A phenylalanine on a helix, its ring available for packing, is the landmark of an otherwise largely acidic site on the DUF1871 domain-containing protein from Staphylococcus massiliensis. The binder is a nanobody. Every structure and outcome here is a computed prediction, and none has been measured.

Target: MNNNDLNIELYKLIANWNPMNFDDPTLGDAEVYEVMDQVHQLGEPDKIAHEIQNIYQFSFETTIPYERCKAIADQAVALKSSCKVN

Starting nanobody: QVQLQESGGGLVQAGGSLRLSCAASGSTDNIRIMGWYRQAPGKEREFVAAIFSSGFTNYADSVKGRFTISRDNAKNTVYLQMNSLKPEDTAVYYCAVPLSGSEGVIYWGQGTQVTVSS

Predicted structure:
């Protein structure tokens, strides 16, 4: 999986998660792209999970339970690792 | 510790423009999100705009198309360009920066008053 394919799959993963339950999920796109940036910059799911909490709390004043953020972070890291070649 | 200092508030006629600035100082190395909130009299503080380290931005529906957030990373400064101001935009505007890696800790500025008269 190349970087373009990885980014497509990451966007699908995080946008479909839709933790704010928007009727139009594109309303959360800025946050989705910021989460994707954190996945690319950070390797550890625990750190990514905390940043997800910070992102959504800032934009929507909503604290997503850590366990939900950790589950999505684990999936994102697993997806990134399946793309990594050598 | 991060200190935030807002400027640029004031009194303006409806339809006018203002530009708010917020300079961050102190331990600024890992500021990823910068943004603005506002609080009108008798109302809860509400989100206005955010700019992320990715470069993407998000706006409250009530200001979309009229307000533009931007940042100067070299100065650790965020700006809010407010155009086509309405009396409903009257509020104290607060700069906000969440502490990276910290669970829900947000640093707030002291606020700057924006008053839009008809």
């Amino acid at each position: 999986m190349n970087n373009n394919d990885l980014n497509i799959e990451l966007y699908k993963l995080i946008a479909n998660w839709n933790p704010m339950n928007f009727d139009d999920p594109t309303l959360g796109d800025a946050e989705v792209y910021e989460v994707m940036d954190q996945v690319h910059q950070l390797g550890e799911p625990d750190k990514i999970a905390h940043e997800i909490q910070n992102i959504y709390q800032f934009s929507f004043e909503t604290t997503i339970p850590y366990e939900r953020c950790k589950a999505i972070a684990d999936q994102a890291v697993a997806l990134k690792s399946s793309c990594k070649v050598n | 510790q991060v200190q935030l200092q807002e400027s640029g508030g004031g009194l303006v006629q409806a339809g006018g423009s203002l530009r708010l600035s917020c300079a961050a100082s102190g331990s600024t190395d890992n500021i990823r999100i910068m943004g603005w909130y506002r609080q009108a009299p008798g109302k809860e503080r509400e989100f206005v705009a955010a700019i992320f380290s990715s470069g993407f931005t998000n706006y409250a529906d009530s200001v979309k198309g009229r307000f533009t957030i931007s940042r100067d990373n070299a100065k650790n400064t965020v700006y809010l360009q407010m155009n086509s101001l309405k009396p409903e935009d009257t509020a104290v505007y607060y700069c906000a920066v969440p502490l990276s890696g910290s669970e829900g800790v947000i640093y707030w500025g002291q606020g700057t008053q924006v008053t839009v008269s008809s």

Numbering runs sequentially along each chain, with no antibody scheme. That phenylalanine is target F58, and the starting binder surrounds it with I33, Y37, F47, A50, A96 and P98. CDR2 lies against the target helix bearing A30, E31, Y33 and E34, while CDR3 reaches target H50, E51 and N54. Each trial edits the running best, which at first is the starting nanobody.

Trial 1 is A50L, at a CDR2 alanine that packs against target F58. The edit is predicted to weaken binding, and no reliable pose emerges. Alanine already reaches the ring, so leucine probably crowds it.

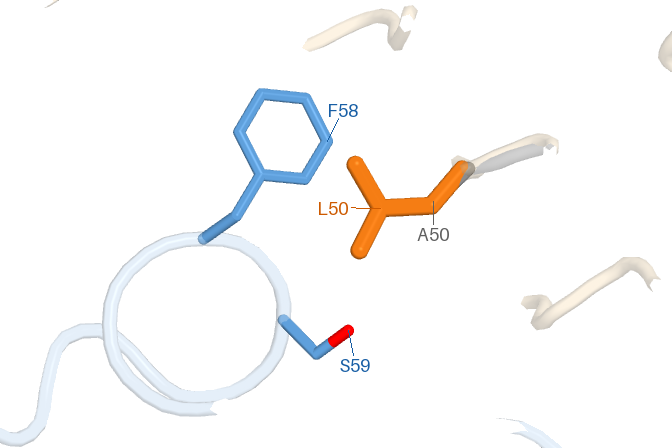
A50L laid onto the earlier pose near target F58 and S59, with the old side chain gray, the new one orange and target residues blue. The close-ups each come from a single predicted structure, whose polar contacts are dashed; the discussion ignores those that don't recur across predictions.

Trial 2, G101L, replaces a CDR3 glycine whose backbone hydrogen-bonds to target E51. The variant ranks lower and cannot be placed with confidence. Glycine allows backbone angles that leucine disfavors, and the loop may need that freedom or simply lack room.

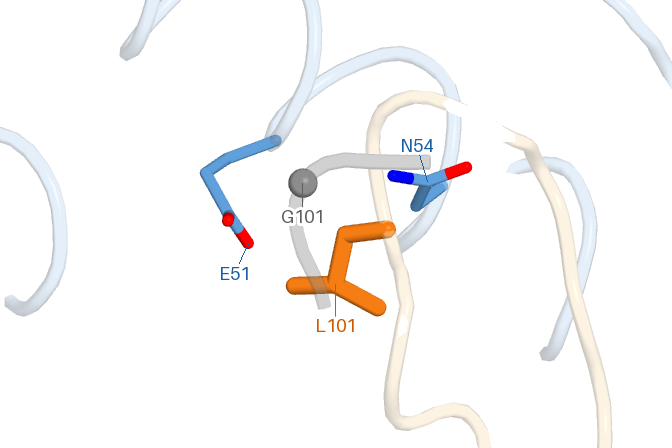
G101L with target E51 and N54.

In trial 3, S53E changes a CDR2 serine that hydrogen-bonds to target E34 through both backbone and side chain. This is predicted to impair binding, leaving the pose uncertain. A carboxylate so close to target E34 and D37 is likely repelled.

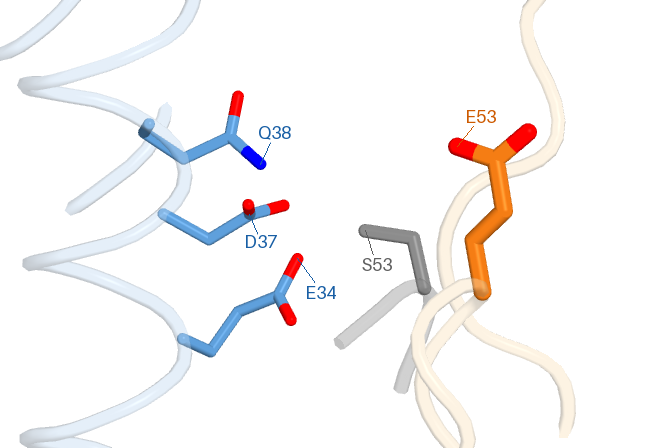
S53E laid onto the earlier pose, with target E34, D37 and Q38.

Trial 4 combines N58Y + A96V. Binder N58, in CDR2, hydrogen-bonds to target E31, and A96, in CDR3, packs on target F58. The pair is predicted to be damaging, and no dependable complex results. Both edits add bulk at existing contacts, so either could be responsible.

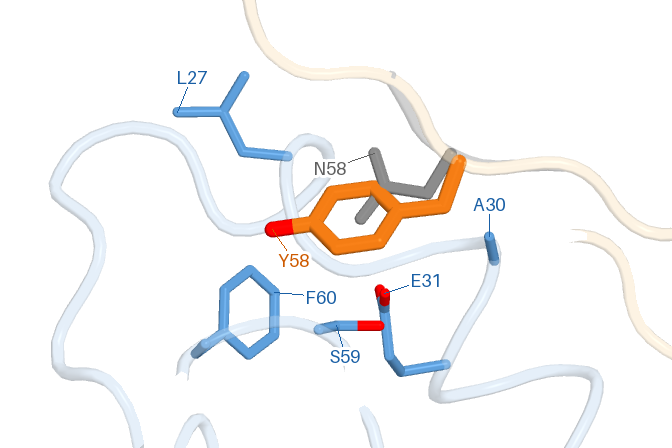
N58Y laid onto the earlier pose, with target A30, E31, S59 and F60.

Trial 5, F52K, removes a CDR2 ring that lies across target A30, E31 and E34. It ranks lower, with no convincing pose. Lysine might seem a natural partner for the glutamates, but its charge apparently cannot make up for a broad, flat packing surface.

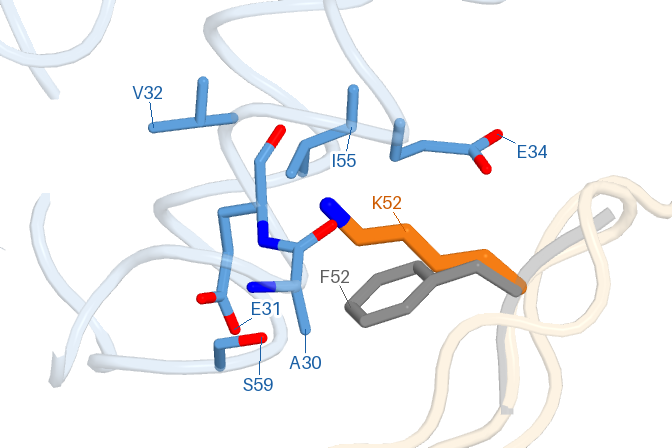
F52K laid onto the earlier pose, with target A30, E31 and E34.

Trial 6 tries F52K + S54Y, replacing the same ring along with a CDR2 serine that hydrogen-bonds to target E34. Predicted binding weakens, and the pose is again unresolved. F52K does this alone, so all we learn of the tyrosine is that it brings no rescue.

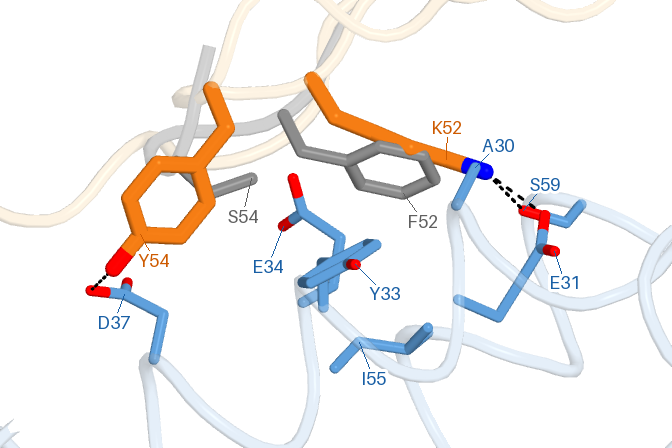
F52K + S54Y with target A30, E31, Y33, E34 and D37.

Trial 7 is S102P, at a CDR3 serine whose backbone hydrogen-bonds to target N54. The edit is predicted to improve binding and joins the running best. Proline packs on target H50, and the backbone of binder G101 now bonds to target N54. Binder R32 trades its hydrogen bond to target Q38 for a salt bridge with target E51. Binder I33 shifts from target I55 toward E34, and binder F47 loses touch with target F58. Proline may stiffen the loop in a useful shape, though so many shifts make a single cause hard to name.

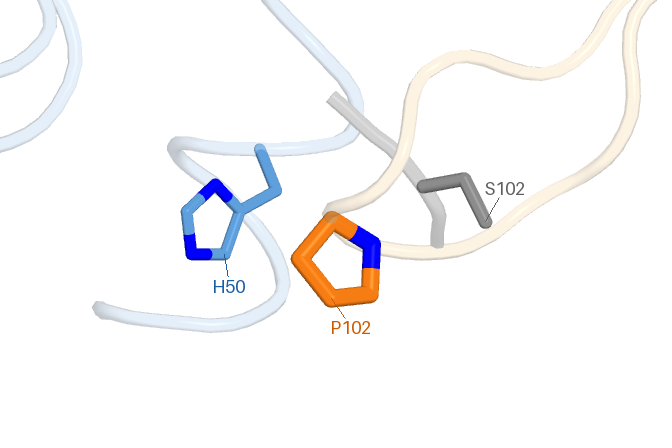
S102P beside target H50.

Trial 8 brings I33T + S53R. Binder I33, in CDR1, packs on target E34 and F58, while S53 by now only grazes target E34. Together they are predicted to strengthen binding greatly, and both are carried forward. T33 keeps just the contact with target F58, and R53 has no steady partner. Binder R32 moves its salt bridge from target E51 to D37, binder F47 returns to target F58, and binder N58 packs on target E31. A smaller residue at 33 may let the surfaces settle, and arginine may suit the acidic surroundings, but their contributions cannot be separated.

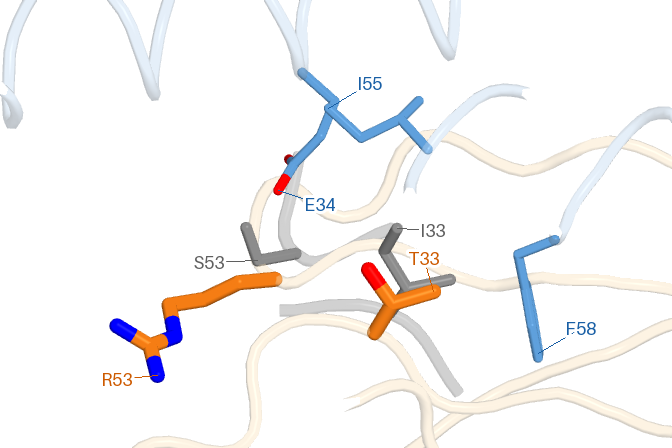
I33T + S53R with target E34, I55 and F58.

Trial 9, F52I, puts a branched aliphatic side chain in place of the ring covering target A30, E31 and E34. It ranks far lower, and the model finds no trustworthy pose. Hydrophobicity alone seems insufficient here, which points to the ring's shape.

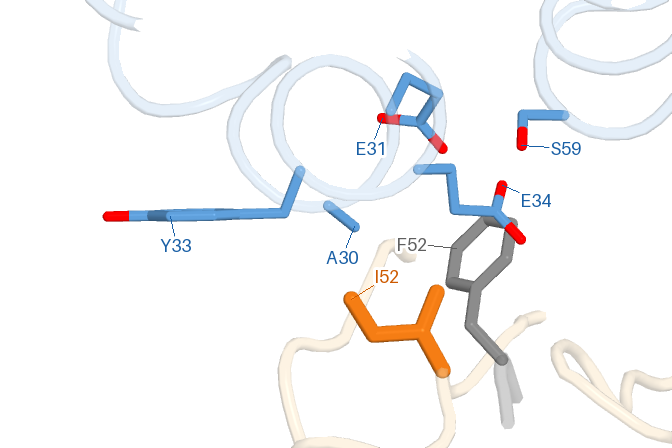
F52I with target A30, E31 and E34.

Trial 10 is S54L, at a serine that no longer makes a steady target contact. This is predicted to be advantageous, and the variant becomes the running best. Leucine packs against target D37, and neighboring binder R53 now forms a salt bridge with that aspartate. The leucine plausibly adds contact area while helping to position the arginine.

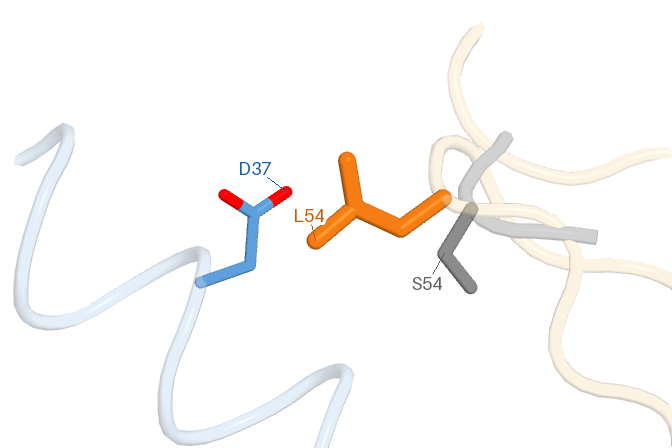
S54L beside target D37.

In trial 11, N58T shortens the binder asparagine that hydrogen-bonds to and packs on target E31. The edit is predicted to be tolerated, with no clear gain, and is not kept. Threonine makes the same contacts, its hydroxyl presumably standing in for the amide.

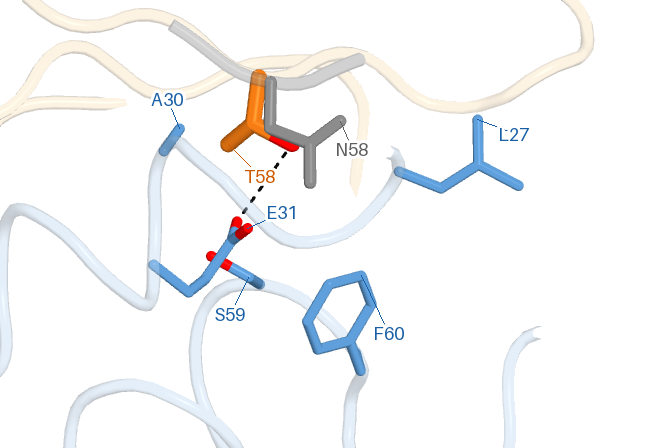
N58T with target A30, E31, S59 and F60.

Trial 12, I106V, trims a CDR3 isoleucine that now packs on target F58. The ranking hardly moves, and isoleucine stays. Valine only brushes the ring, suggesting that this contact contributes little.

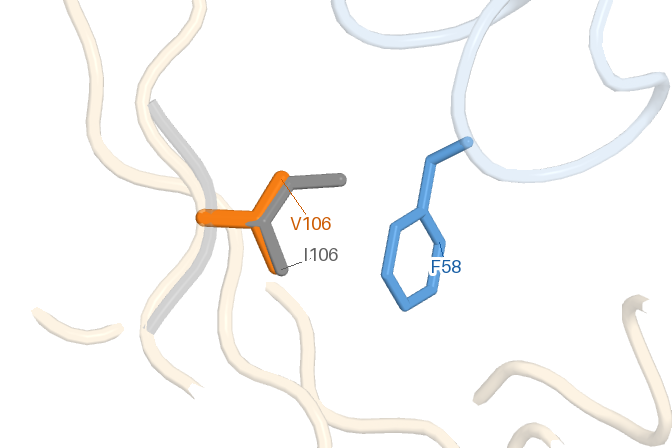
I106V beside target F58.

Trial 13 pairs R32V + T57K. Binder R32, in CDR1, now forms salt bridges with target E34 and D37 and packs on Q38, whereas T57, in CDR2, skims target A30. The combination is predicted to impair binding severely. Valine scarcely reaches target E34 and Q38, and lysine makes no more contact than threonine did. The lost salt bridges are the likelier cause, although neither edit is tested alone.

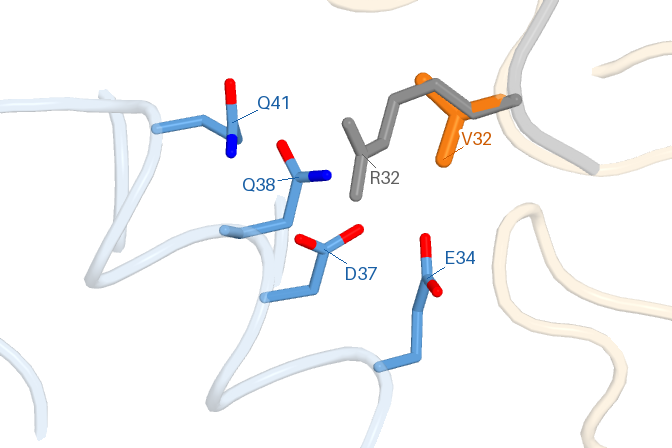
R32V with target E34, D37, Q38 and Q41.

Trial 14, F52L, returns to the ring over target A30, E31 and E34. It is predicted to be highly damaging, with no well-defined pose. Leucine branches at the same carbon as phenylalanine, yet fares like isoleucine, reinforcing the case for a flat aromatic face.

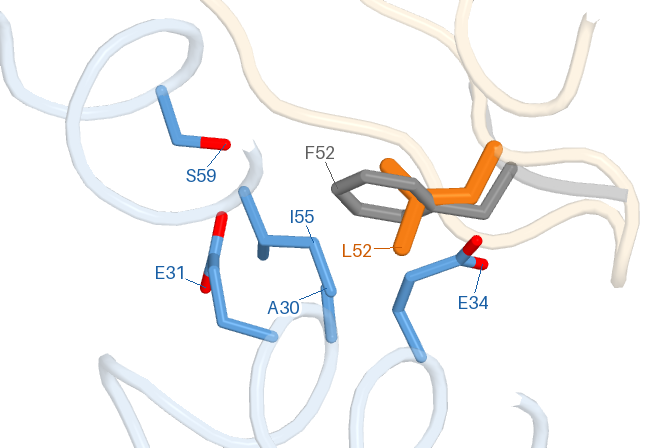
F52L with target A30, E31 and E34.

Trial 15 is S100A, at a CDR3 serine now in only glancing contact with target E51 and N54. Predicted binding is essentially unchanged, and the edit is set aside. Alanine touches the same residues just as lightly, so the hydroxyl appears dispensable.

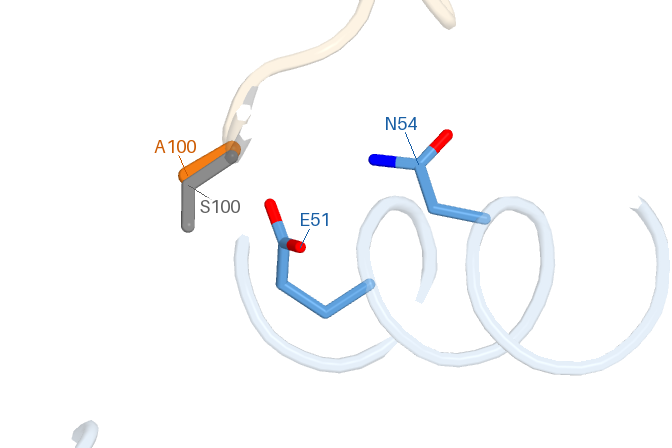
S100A with target E51 and N54.

Trial 16, R32L + F52Y, changes both the arginine bridging target E34 and D37 and the ring on target A30, E31 and E34. The variant ranks far below the running best. Leucine makes only faint contact with target E34, Q38 and E51. Tyrosine preserves the ring's packing, reaches target I55 and hydrogen-bonds to target E31 and S59. Binder N58 picks up target F60, while binder I106 leaves target F58. As in trial 13, the missing salt bridges are the main suspect, but a cost from tyrosine cannot be excluded.

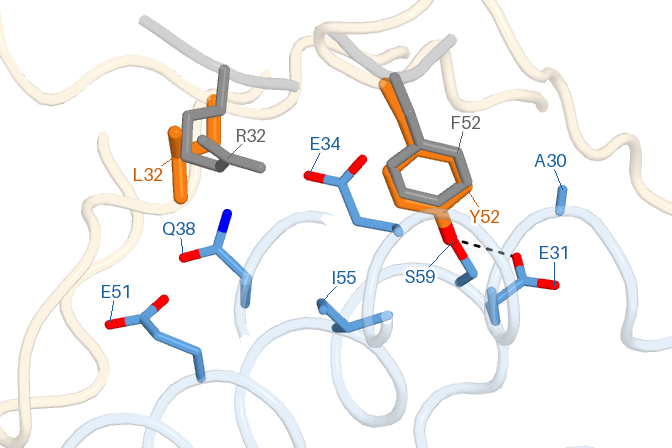
R32L + F52Y with target A30, E31, E34, Q38 and S59.

Trial 17, A96R, replaces an alanine that packs on target F58. This is predicted to weaken binding sharply, and no credible pose remains. A long, charged side chain probably cannot fit into the close, nonpolar space around the ring.

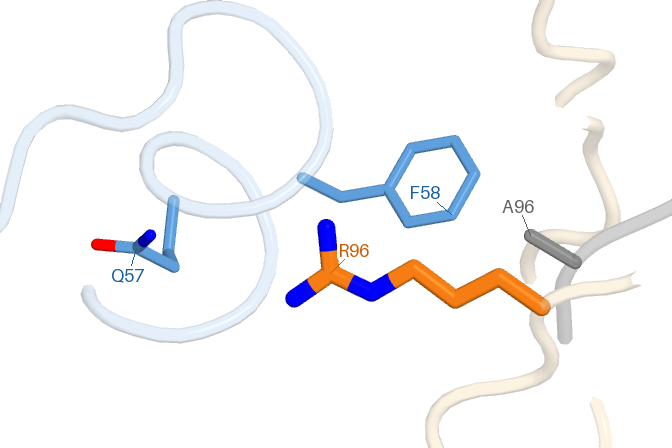
A96R with target Q57 and F58.

In trial 18, F56M replaces a CDR2 ring resting on target A30 and Y33. The variant ranks about level with the running best and is not adopted. Methionine packs on the same residues, so this position seems content with a flexible nonpolar chain.

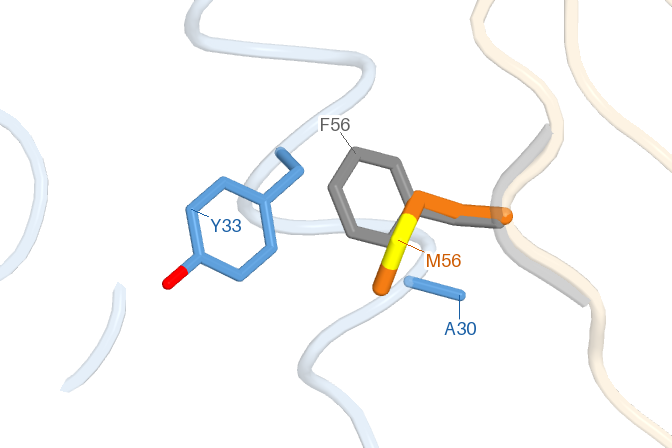
F56M with target A30 and Y33.

Trial 19 is F56M + P102E, repeating that swap over target A30 and Y33 and replacing the proline that packs on target H50. The pair is predicted to be tolerated, with no clear advantage, and the running best stands. Methionine and glutamate both retain their predecessors' contacts. Since F56M alone is neutral, proline appears replaceable at this stage, which argues against its rigidity being essential.

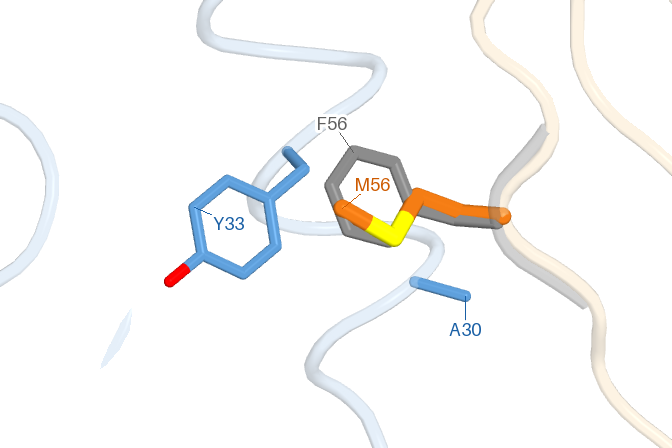
F56M with target A30 and Y33.

The best design overall is the one from trial 10, carrying I33T + S53R + S54L + S102P. It ranks far higher than the start, and its interface is predicted with confidence.

Final nanobody: QVQLQESGGGLVQAGGSLRLSCAASGSTDNIRTMGWYRQAPGKEREFVAAIFRLGFTNYADSVKGRFTISRDNAKNTVYLQMNSLKPEDTAVYYCAVPLSGPEGVIYWGQGTQVTVSS

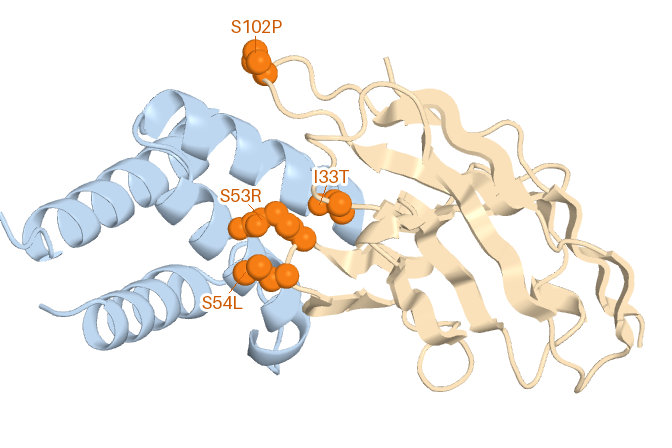
The final complex, with the target pale blue, the binder pale orange and side chains that differ from the start as orange spheres.

For this target, the predictions favor a close-fitting cradle around its F58, built from binder T33, Y37, F47, A50, A96 and P98, with Y37 also hydrogen-bonding to that residue's backbone. They favor alanine at binder 50 and 96, where leucine and arginine, respectively, are predicted to be damaging. Over target A30, E31 and E34, they favor an aromatic ring at binder 52, with phenylalanine the best-supported choice and lysine, isoleucine and leucine all to be avoided.

Facing target E34 and D37, the preference is for positive charge, with arginine at binder 32 and 53 and a leucine alongside at 54, although neither arginine's contribution is isolated. Glutamate at binder 53 is disfavored. In CDR3, the predictions favor keeping G101, whose backbone bonds to target E51 and N54, followed by a residue that packs on target H50, whether proline or glutamate. They leave some latitude elsewhere on the binder: phenylalanine or methionine at 56, a small hydrogen-bonding side chain at 58, serine or alanine at 100, and isoleucine or valine at 106.